Recognition of a Lactobacillales antitoxin by an antibody Fv

The site on this Lactobacillales antitoxin mixes aromatic and aliphatic side chains with amides and charges, spread over helices, strands and loops. An antibody must cover the nonpolar patches without stranding polar groups away from water or a partner. All structures and binding outcomes described here come from a predictive model, not from measurement.

Target sequence: MLKSQYGIFKYPDGDIRLSIKFLDENYQTLGEFFIIEVNTFYPHIYKELEAVVTGQKEESDFGGNMLNIDIGKEETEVYYQMDDESLGEPCFISTDELYKLVLEWKEMEEKMHRGEDIFPVILED

Starting Fv: VH: QVQLVQSGAEVKKPGASVKVSCKASGYTFTDYVMHWVRQAPGQGLEWMGYINSELRLTKYNEKFRGKATMTSDTSASTAYMELSSLRSDDTAVYYCARSTPFDFSMDYWGQGTTVTVSS VL: DIVMTQSPSTLSASVGDRVTITCKASQDIYLAVAWYQQKPGKAPKLLISDYNKLQSGVPSRFSGSGSGTEFTLTISSLQPDDFATYFCQQARSAPQTFGQGTKLEIK

Predicted starting complex, target first:
Amino acid sequence: MLKSQYGIFKYPDGDIRLSIKFLDENYQTLGEFFIIEVNTFYPHIYKELEAVVTGQKEESDFGGNMLNIDIGKEETEVYYQMDDESLGEPCFISTDELYKLVLEWKEMEEKMHRGEDIFPVILED
Amino acid sequence: QVQLVQSGAEVKKPGASVKVSCKASGYTFTDYVMHWVRQAPGQGLEWMGYINSELRLTKYNEKFRGKATMTSDTSASTAYMELSSLRSDDTAVYYCARSTPFDFSMDYWGQGTTVTVSS
Amino acid sequence: DIVMTQSPSTLSASVGDRVTITCKASQDIYLAVAWYQQKPGKAPKLLISDYNKLQSGVPSRFSGSGSGTEFTLTISSLQPDDFATYFCQQARSAPQTFGQGTKLEIK
Repeated sequence: MLKSQYGIFKYPDGDIRLSIKFLDENYQTLGEFFIIEVNTFYPHIYKELEAVVTGQKEESDFGGNMLNIDIGKEETEVYYQMDDESLGEPCFISTDELYKLVLEWKEMEEKMHRGEDIFPVILED
Repeated sequence: QVQLVQSGAEVKKPGASVKVSCKASGYTFTDYVMHWVRQAPGQGLEWMGYINSELRLTKYNEKFRGKATMTSDTSASTAYMELSSLRSDDTAVYYCARSTPFDFSMDYWGQGTTVTVSS
Repeated sequence: DIVMTQSPSTLSASVGDRVTITCKASQDIYLAVAWYQQKPGKAPKLLISDYNKLQSGVPSRFSGSGSGTEFTLTISSLQPDDFATYFCQQARSAPQTFGQGTKLEIK
């Protein structure tokens, strides 16, 4: 299980957003996927992941504002949208682990909005 | 207090290049995405692409790939767009506009830079 | 590319009228639509984000509704300042795309 730290990002207008940093630097692209795309599109990302995890679909995908995921039965690729050359390296994660992380993200986001303490949180397998 | 101030109007001949600047103030430059949007005379709005300076990520509308080059100088809180090999149909007003990385609705716009390409 | 089809292209109305502008997306864009107002010689001004989120300083007579592929901007009682061109924009995926615009003119 990947180790991570949650954080809160505050905008000047008072809007708050959950953030995450994975301790393994090879998963920086996965961190950005959560910060940007899961923050924005959680219900849709969750639905596609659930469909593959439960066997309703053999495979799926989701494209957000800056990143894409290609969801396979066992493994999901997380990568930046192409623009001649990618600036970040793709991440590969088990589809089951990604599904569990997305569920945990939503739980932590709800805690943040309730004002509960989410710091420091390091996930261990 | 958020302000985007663009460089002044340009008149160019076909084949030339132009570099438009967009200086941001009143917010943390790297927390937001900068978009470029053009509006040809009497026409609608056409998204050209964005730059995310924190991630060093650019995305171009395929229509403008090879025509436009987007860069930024984070220390100067300034975004740039260069247009190369100008043609008369590149005549337009070019806007910079910001959004969050979460919502590409563009809440603040520069005043626009008119680029006129004529023989 | 997601095509945004805006209707009507031109709308004539009087002060005090209720007007509705419609934007149809060529595919599901969830709730990711923005509405802009543009006056001649000026940059567009964001009125509404995320289909119905009114921006700070925008009068409450402006409202947005819709979901999926069909969205509307409503002005409940036109004021003289509201005569302008209006654009919708999908914020779902690149390339970001705008409707062709609706020019709101005084009758």

Binder residues are marked HC (heavy chain) or LC (light chain), and numbering is sequential along each chain. Each trial modifies, and is compared with, the baseline: the best design so far.

1. HC F102E and LC R92K alter both CDR3 loops. HC F102 lies against target Y11, R17, I35, I36 and N39, with backbone hydrogen bonds to target T40 and N65. LC R92 rests on target F62 and hydrogen-bonds to the backbone of target G63. Predicted affinity decreases sharply, and no reliable pose emerges. Burying a carboxylate is probably costly, though lysine may also be a poor substitute for arginine's flat guanidinium.

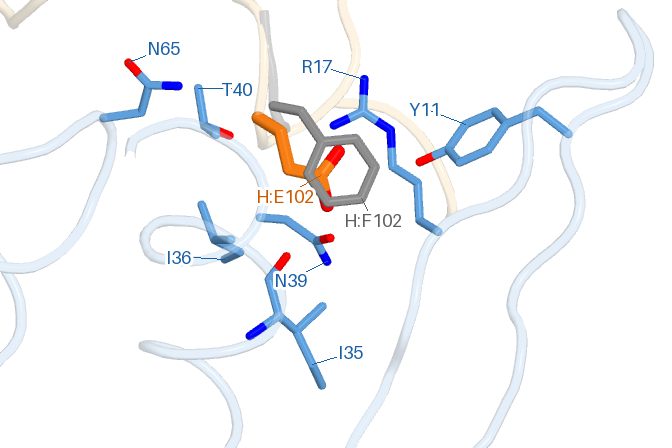
HC F102E is overlaid on the earlier pose, with the old side chain gray, the new one orange, and target residues including Y11, R17 and I36 blue. Each close-up shows one of several predicted models, with close polar atoms joined by dashes; the text counts only contacts that most of the models share.

2. HC Y50L replaces a CDR-H2 ring that touches target M66. By the model, the variant is much less likely to bind, and its placement is uncertain. Methionine sulfur associates favorably with aromatic rings, a contact that leucine presumably cannot reproduce.

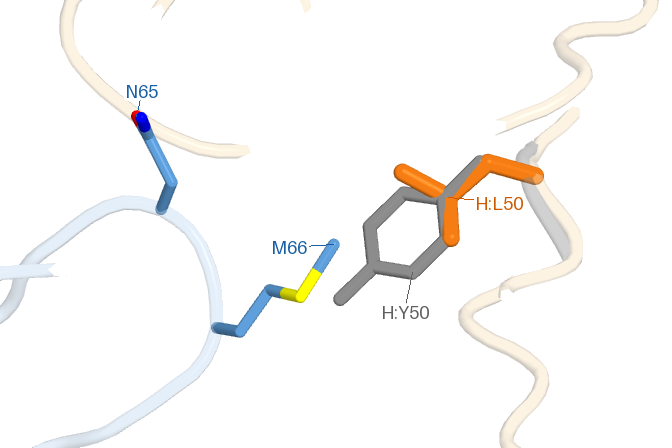
HC Y50L is superimposed on the earlier pose beside target N65 and M66.

3. HC F102D/F104N changes two CDR-H3 rings, the first lying in the patch around target Y11 and I36, the second against target N65 and M66. Predicted affinity decreases greatly, leaving no dependable contacts to inspect. Small polar side chains likely sacrifice nonpolar packing, but their effects cannot be separated.

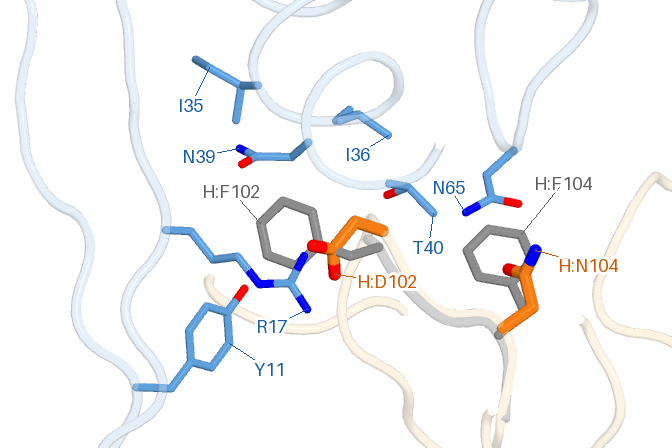
HC F102D/F104N is laid onto the earlier pose near target Y11, I36 and N65.

4. HC L55A/F102I shortens a leucine that touches target E32 and substitutes isoleucine for the ring beside target Y11 and R17. The model makes binding far less likely and leaves the pose unresolved. Hydrophobicity alone may be insufficient at HC 102, although the shortened leucine could also be responsible.

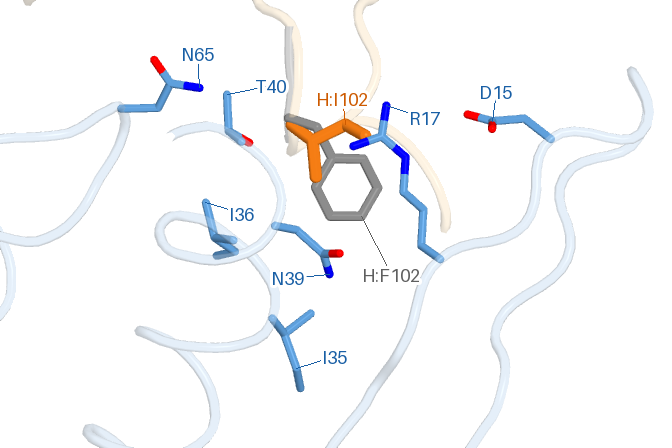
HC F102I is overlaid on the earlier pose among target R17, I35, I36 and N39.

5. HC Y32I/Y50L exchanges the tyrosines that meet target Y11 and M66, respectively. There is a large decrease in predicted affinity, with no trustworthy pose. Since HC Y50L suffices for such a loss, the trial says little about HC Y32I.

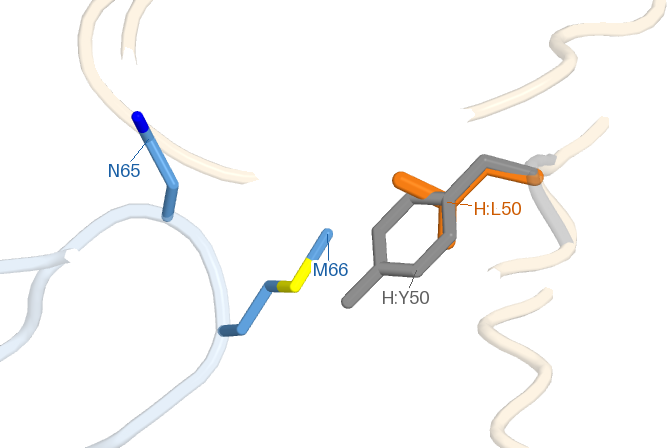
HC Y50L appears on the earlier pose with target N65 and M66.

6. HC L57I swaps a leucine contacting target M66, Y80 and L87 for its isomer. The variant is far less likely to bind, by the model, and its contacts are uncertain. Branching closer to the backbone may disturb the fit to this nonpolar cluster more than the starting interface can tolerate.

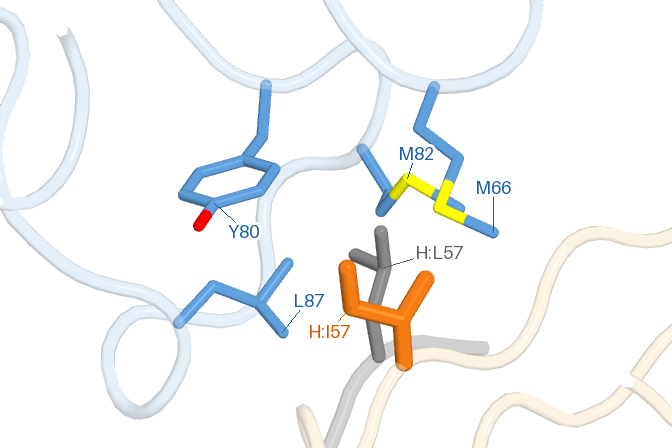
HC L57I is shown with target M66, Y80, M82 and L87.

7. HC E54R/L57I reverses the charge of a residue with no steady target contact and again replaces the leucine against target M66, Y80 and L87. Predicted affinity increases greatly, and both edits enter the baseline, which until now has been the starting design. HC R54 forms a salt bridge with target E32, while HC I57 touches only target Y80. Comparison with trial 6 credits the arginine, which probably turns repulsion between two glutamates into attraction. The isoleucine may merely be tolerated, since the arginine is not tested without it.

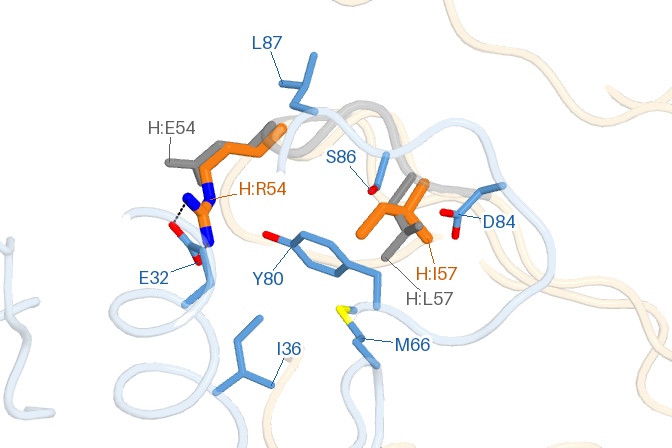
HC E54R/L57I is shown with target residues including E32, M66, Y80 and L87.

8. HC V33Y enlarges a CDR-H1 valine that touches target M66. Against the new baseline, predicted affinity decreases steeply, and the Fv cannot be placed reliably. Several binder side chains already surround this methionine, so a tyrosine here plausibly crowds them.

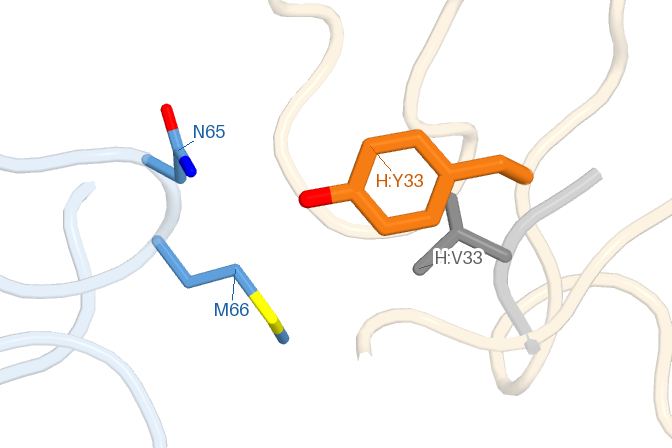
HC V33Y is shown beside target N65 and M66.

9. HC P101Y accompanies LC R92Q. The proline's backbone hydrogen-bonds to target N65, and the arginine engages target F62 and G63. By the model, binding becomes much less likely, with no settled pose. Losing proline may loosen CDR-H3, and glutamine may fall short of arginine's partners; either could explain the loss.

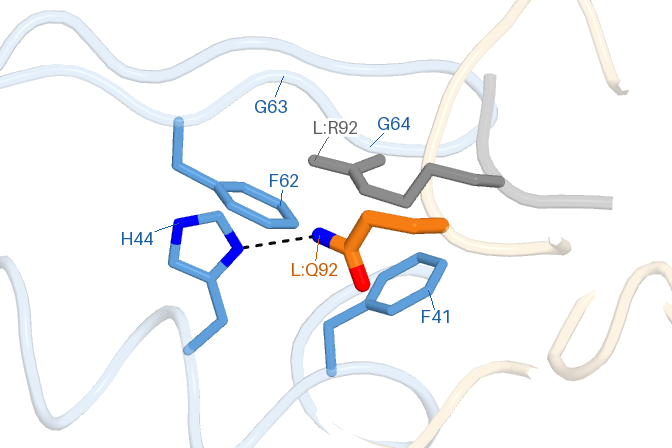
LC R92Q is shown near target F41, H44, F62 and G63.

10. HC L55Y/F102I replaces the leucine against target E32 and the ring against target Y11, R17, I36 and N39. Predicted affinity decreases by a wide margin, and new contacts cannot be assigned. Sharing HC F102I with trial 4 makes the lost ring the simplest explanation, but both variants also alter HC L55.

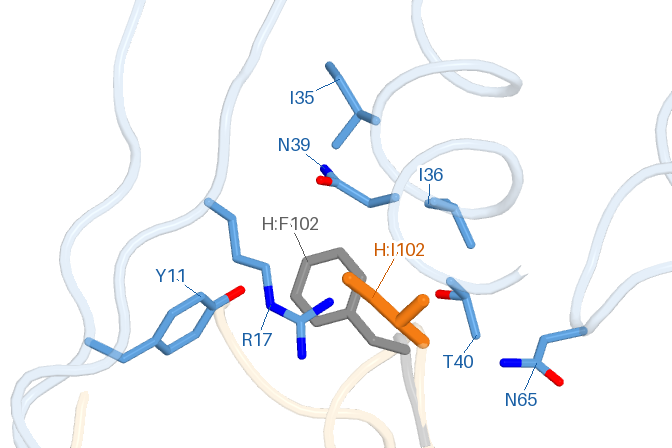
HC F102I is superimposed on the earlier pose near target Y11, R17, I36 and N39.

11. HC F102D and LC R92V change the ring in the target Y11 patch and the arginine on target F62 and G63. The model finds this variant much less likely to bind and offers no firm pose. Aspartate is expensive to strip of water, and valine has no side-chain hydrogen-bond donor, so both may contribute.

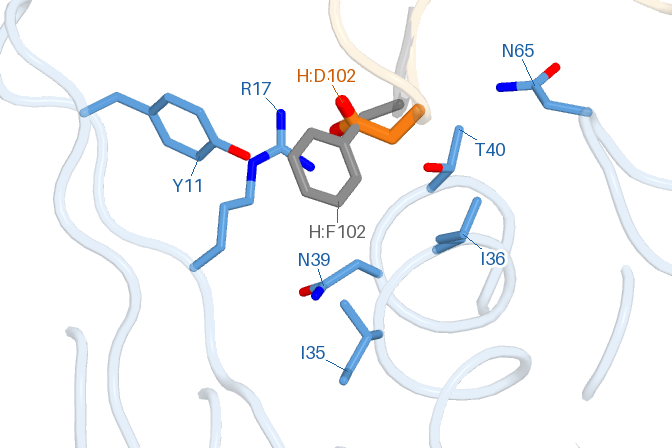
HC F102D is laid onto the earlier pose among target Y11, R17, I36 and N39.

12. HC Y32L/L55W removes the ring touching target Y11 and enlarges the leucine touching target E32. A large decrease in predicted affinity follows, with the binding geometry undetermined. Lost aromatic packing is one possible cause, and crowding by tryptophan near the salt bridge is another.

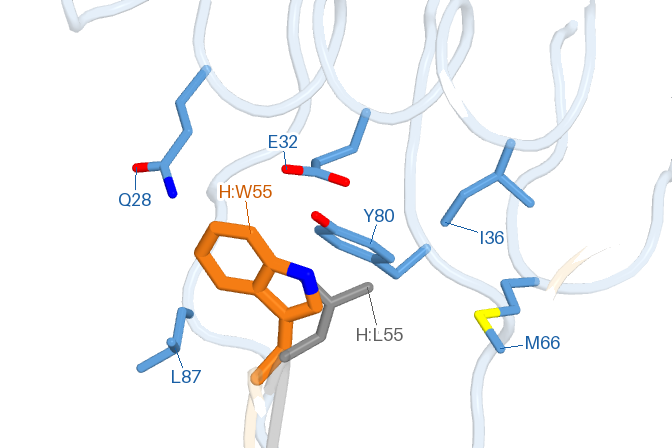
HC L55W is overlaid on the earlier pose near target E32, I36 and Y80.

13. HC N52F and LC V33L replace an asparagine against target M66 and a CDR-L1 valine with no persistent target contact. Predicted affinity increases, and both edits are carried forward. HC F52 still meets target M66, while LC L33 gains no steady contact. The ring may cover the methionine better than the amide does, but an indirect contribution from the leucine cannot be excluded.

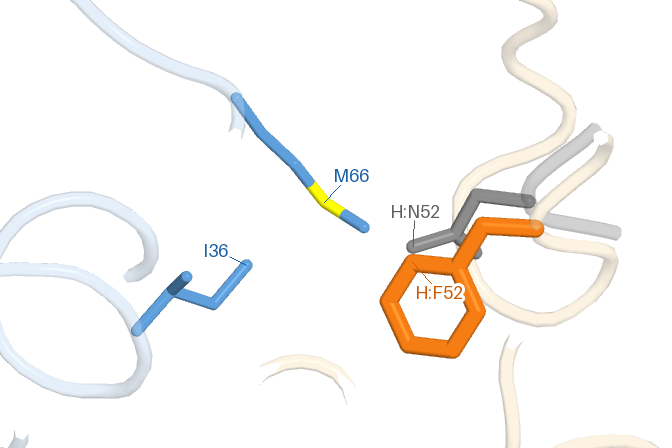
HC N52F is shown with target I36 and M66.

14. HC F52Y adds a hydroxyl to the ring resting on target M66. The variant is more likely to bind, by the model, and becomes the baseline. HC Y52 keeps the methionine contact, and HC I57 now reaches target L87. A small adjustment of CDR-H2 may be responsible; the contacts do not explain the hydroxyl's own role.

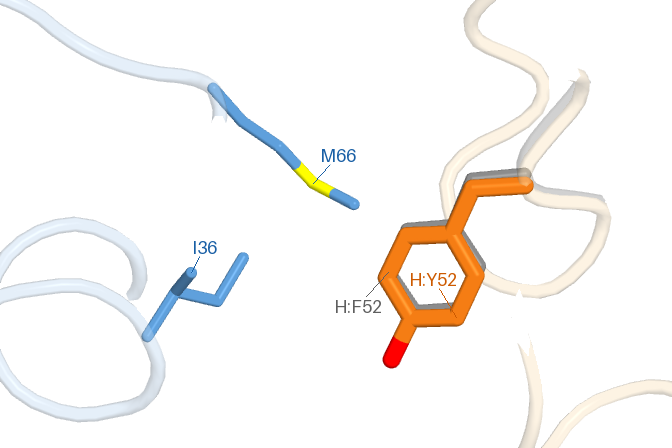
HC F52Y is shown beside target I36 and M66.

The best design overall comes from trial 14 and carries HC N52Y/E54R/L57I and LC V33L. Its predicted affinity is far above that of the start, and its interface is modelled with confidence.

Final Fv: VH: QVQLVQSGAEVKKPGASVKVSCKASGYTFTDYVMHWVRQAPGQGLEWMGYIYSRLRITKYNEKFRGKATMTSDTSASTAYMELSSLRSDDTAVYYCARSTPFDFSMDYWGQGTTVTVSS VL: DIVMTQSPSTLSASVGDRVTITCKASQDIYLALAWYQQKPGKAPKLLISDYNKLQSGVPSRFSGSGSGTEFTLTISSLQPDDFATYFCQQARSAPQTFGQGTKLEIK

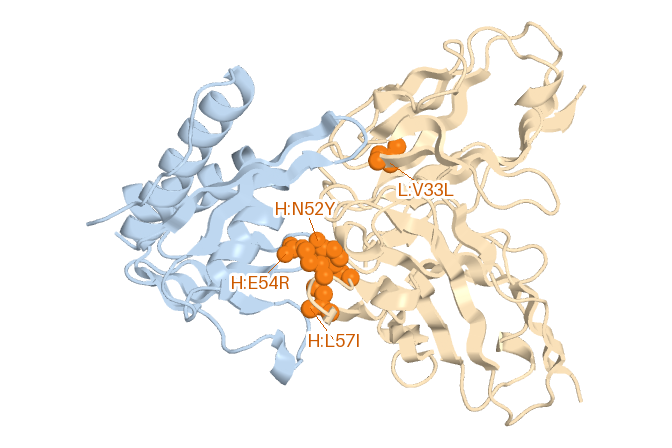
The whole final complex shows the target in pale blue, the binder in pale orange and the side chains that differ from the start as orange spheres.

For this target, the predictions favor aromatic packing supported by a well-placed positive charge. The clearest evidence is for arginine at HC 54, opposite target E32, and for tyrosines at HC 50 and HC 52, which join HC F104 around target M66. An aliphatic side chain at HC 57 covers target M66, M82 and L87, although isoleucine there fares well only alongside the salt bridge.

The predictions also favor keeping HC F102 among target Y11, R17, I36 and N39, HC Y32 on target Y11, HC L55 on target E32, HC P101 at target N65, and LC R92 at target F62 and G63. These preferences are less certain because they rest on paired edits. LC Y30 covers target F41, H44 and F62 but is never varied.

The changes to avoid, by the model, are leucine at HC 50 and a bulky ring such as tyrosine at HC 33. Acids or isoleucine at HC 102 are also suspect, since every variant carrying one loses much of its predicted affinity.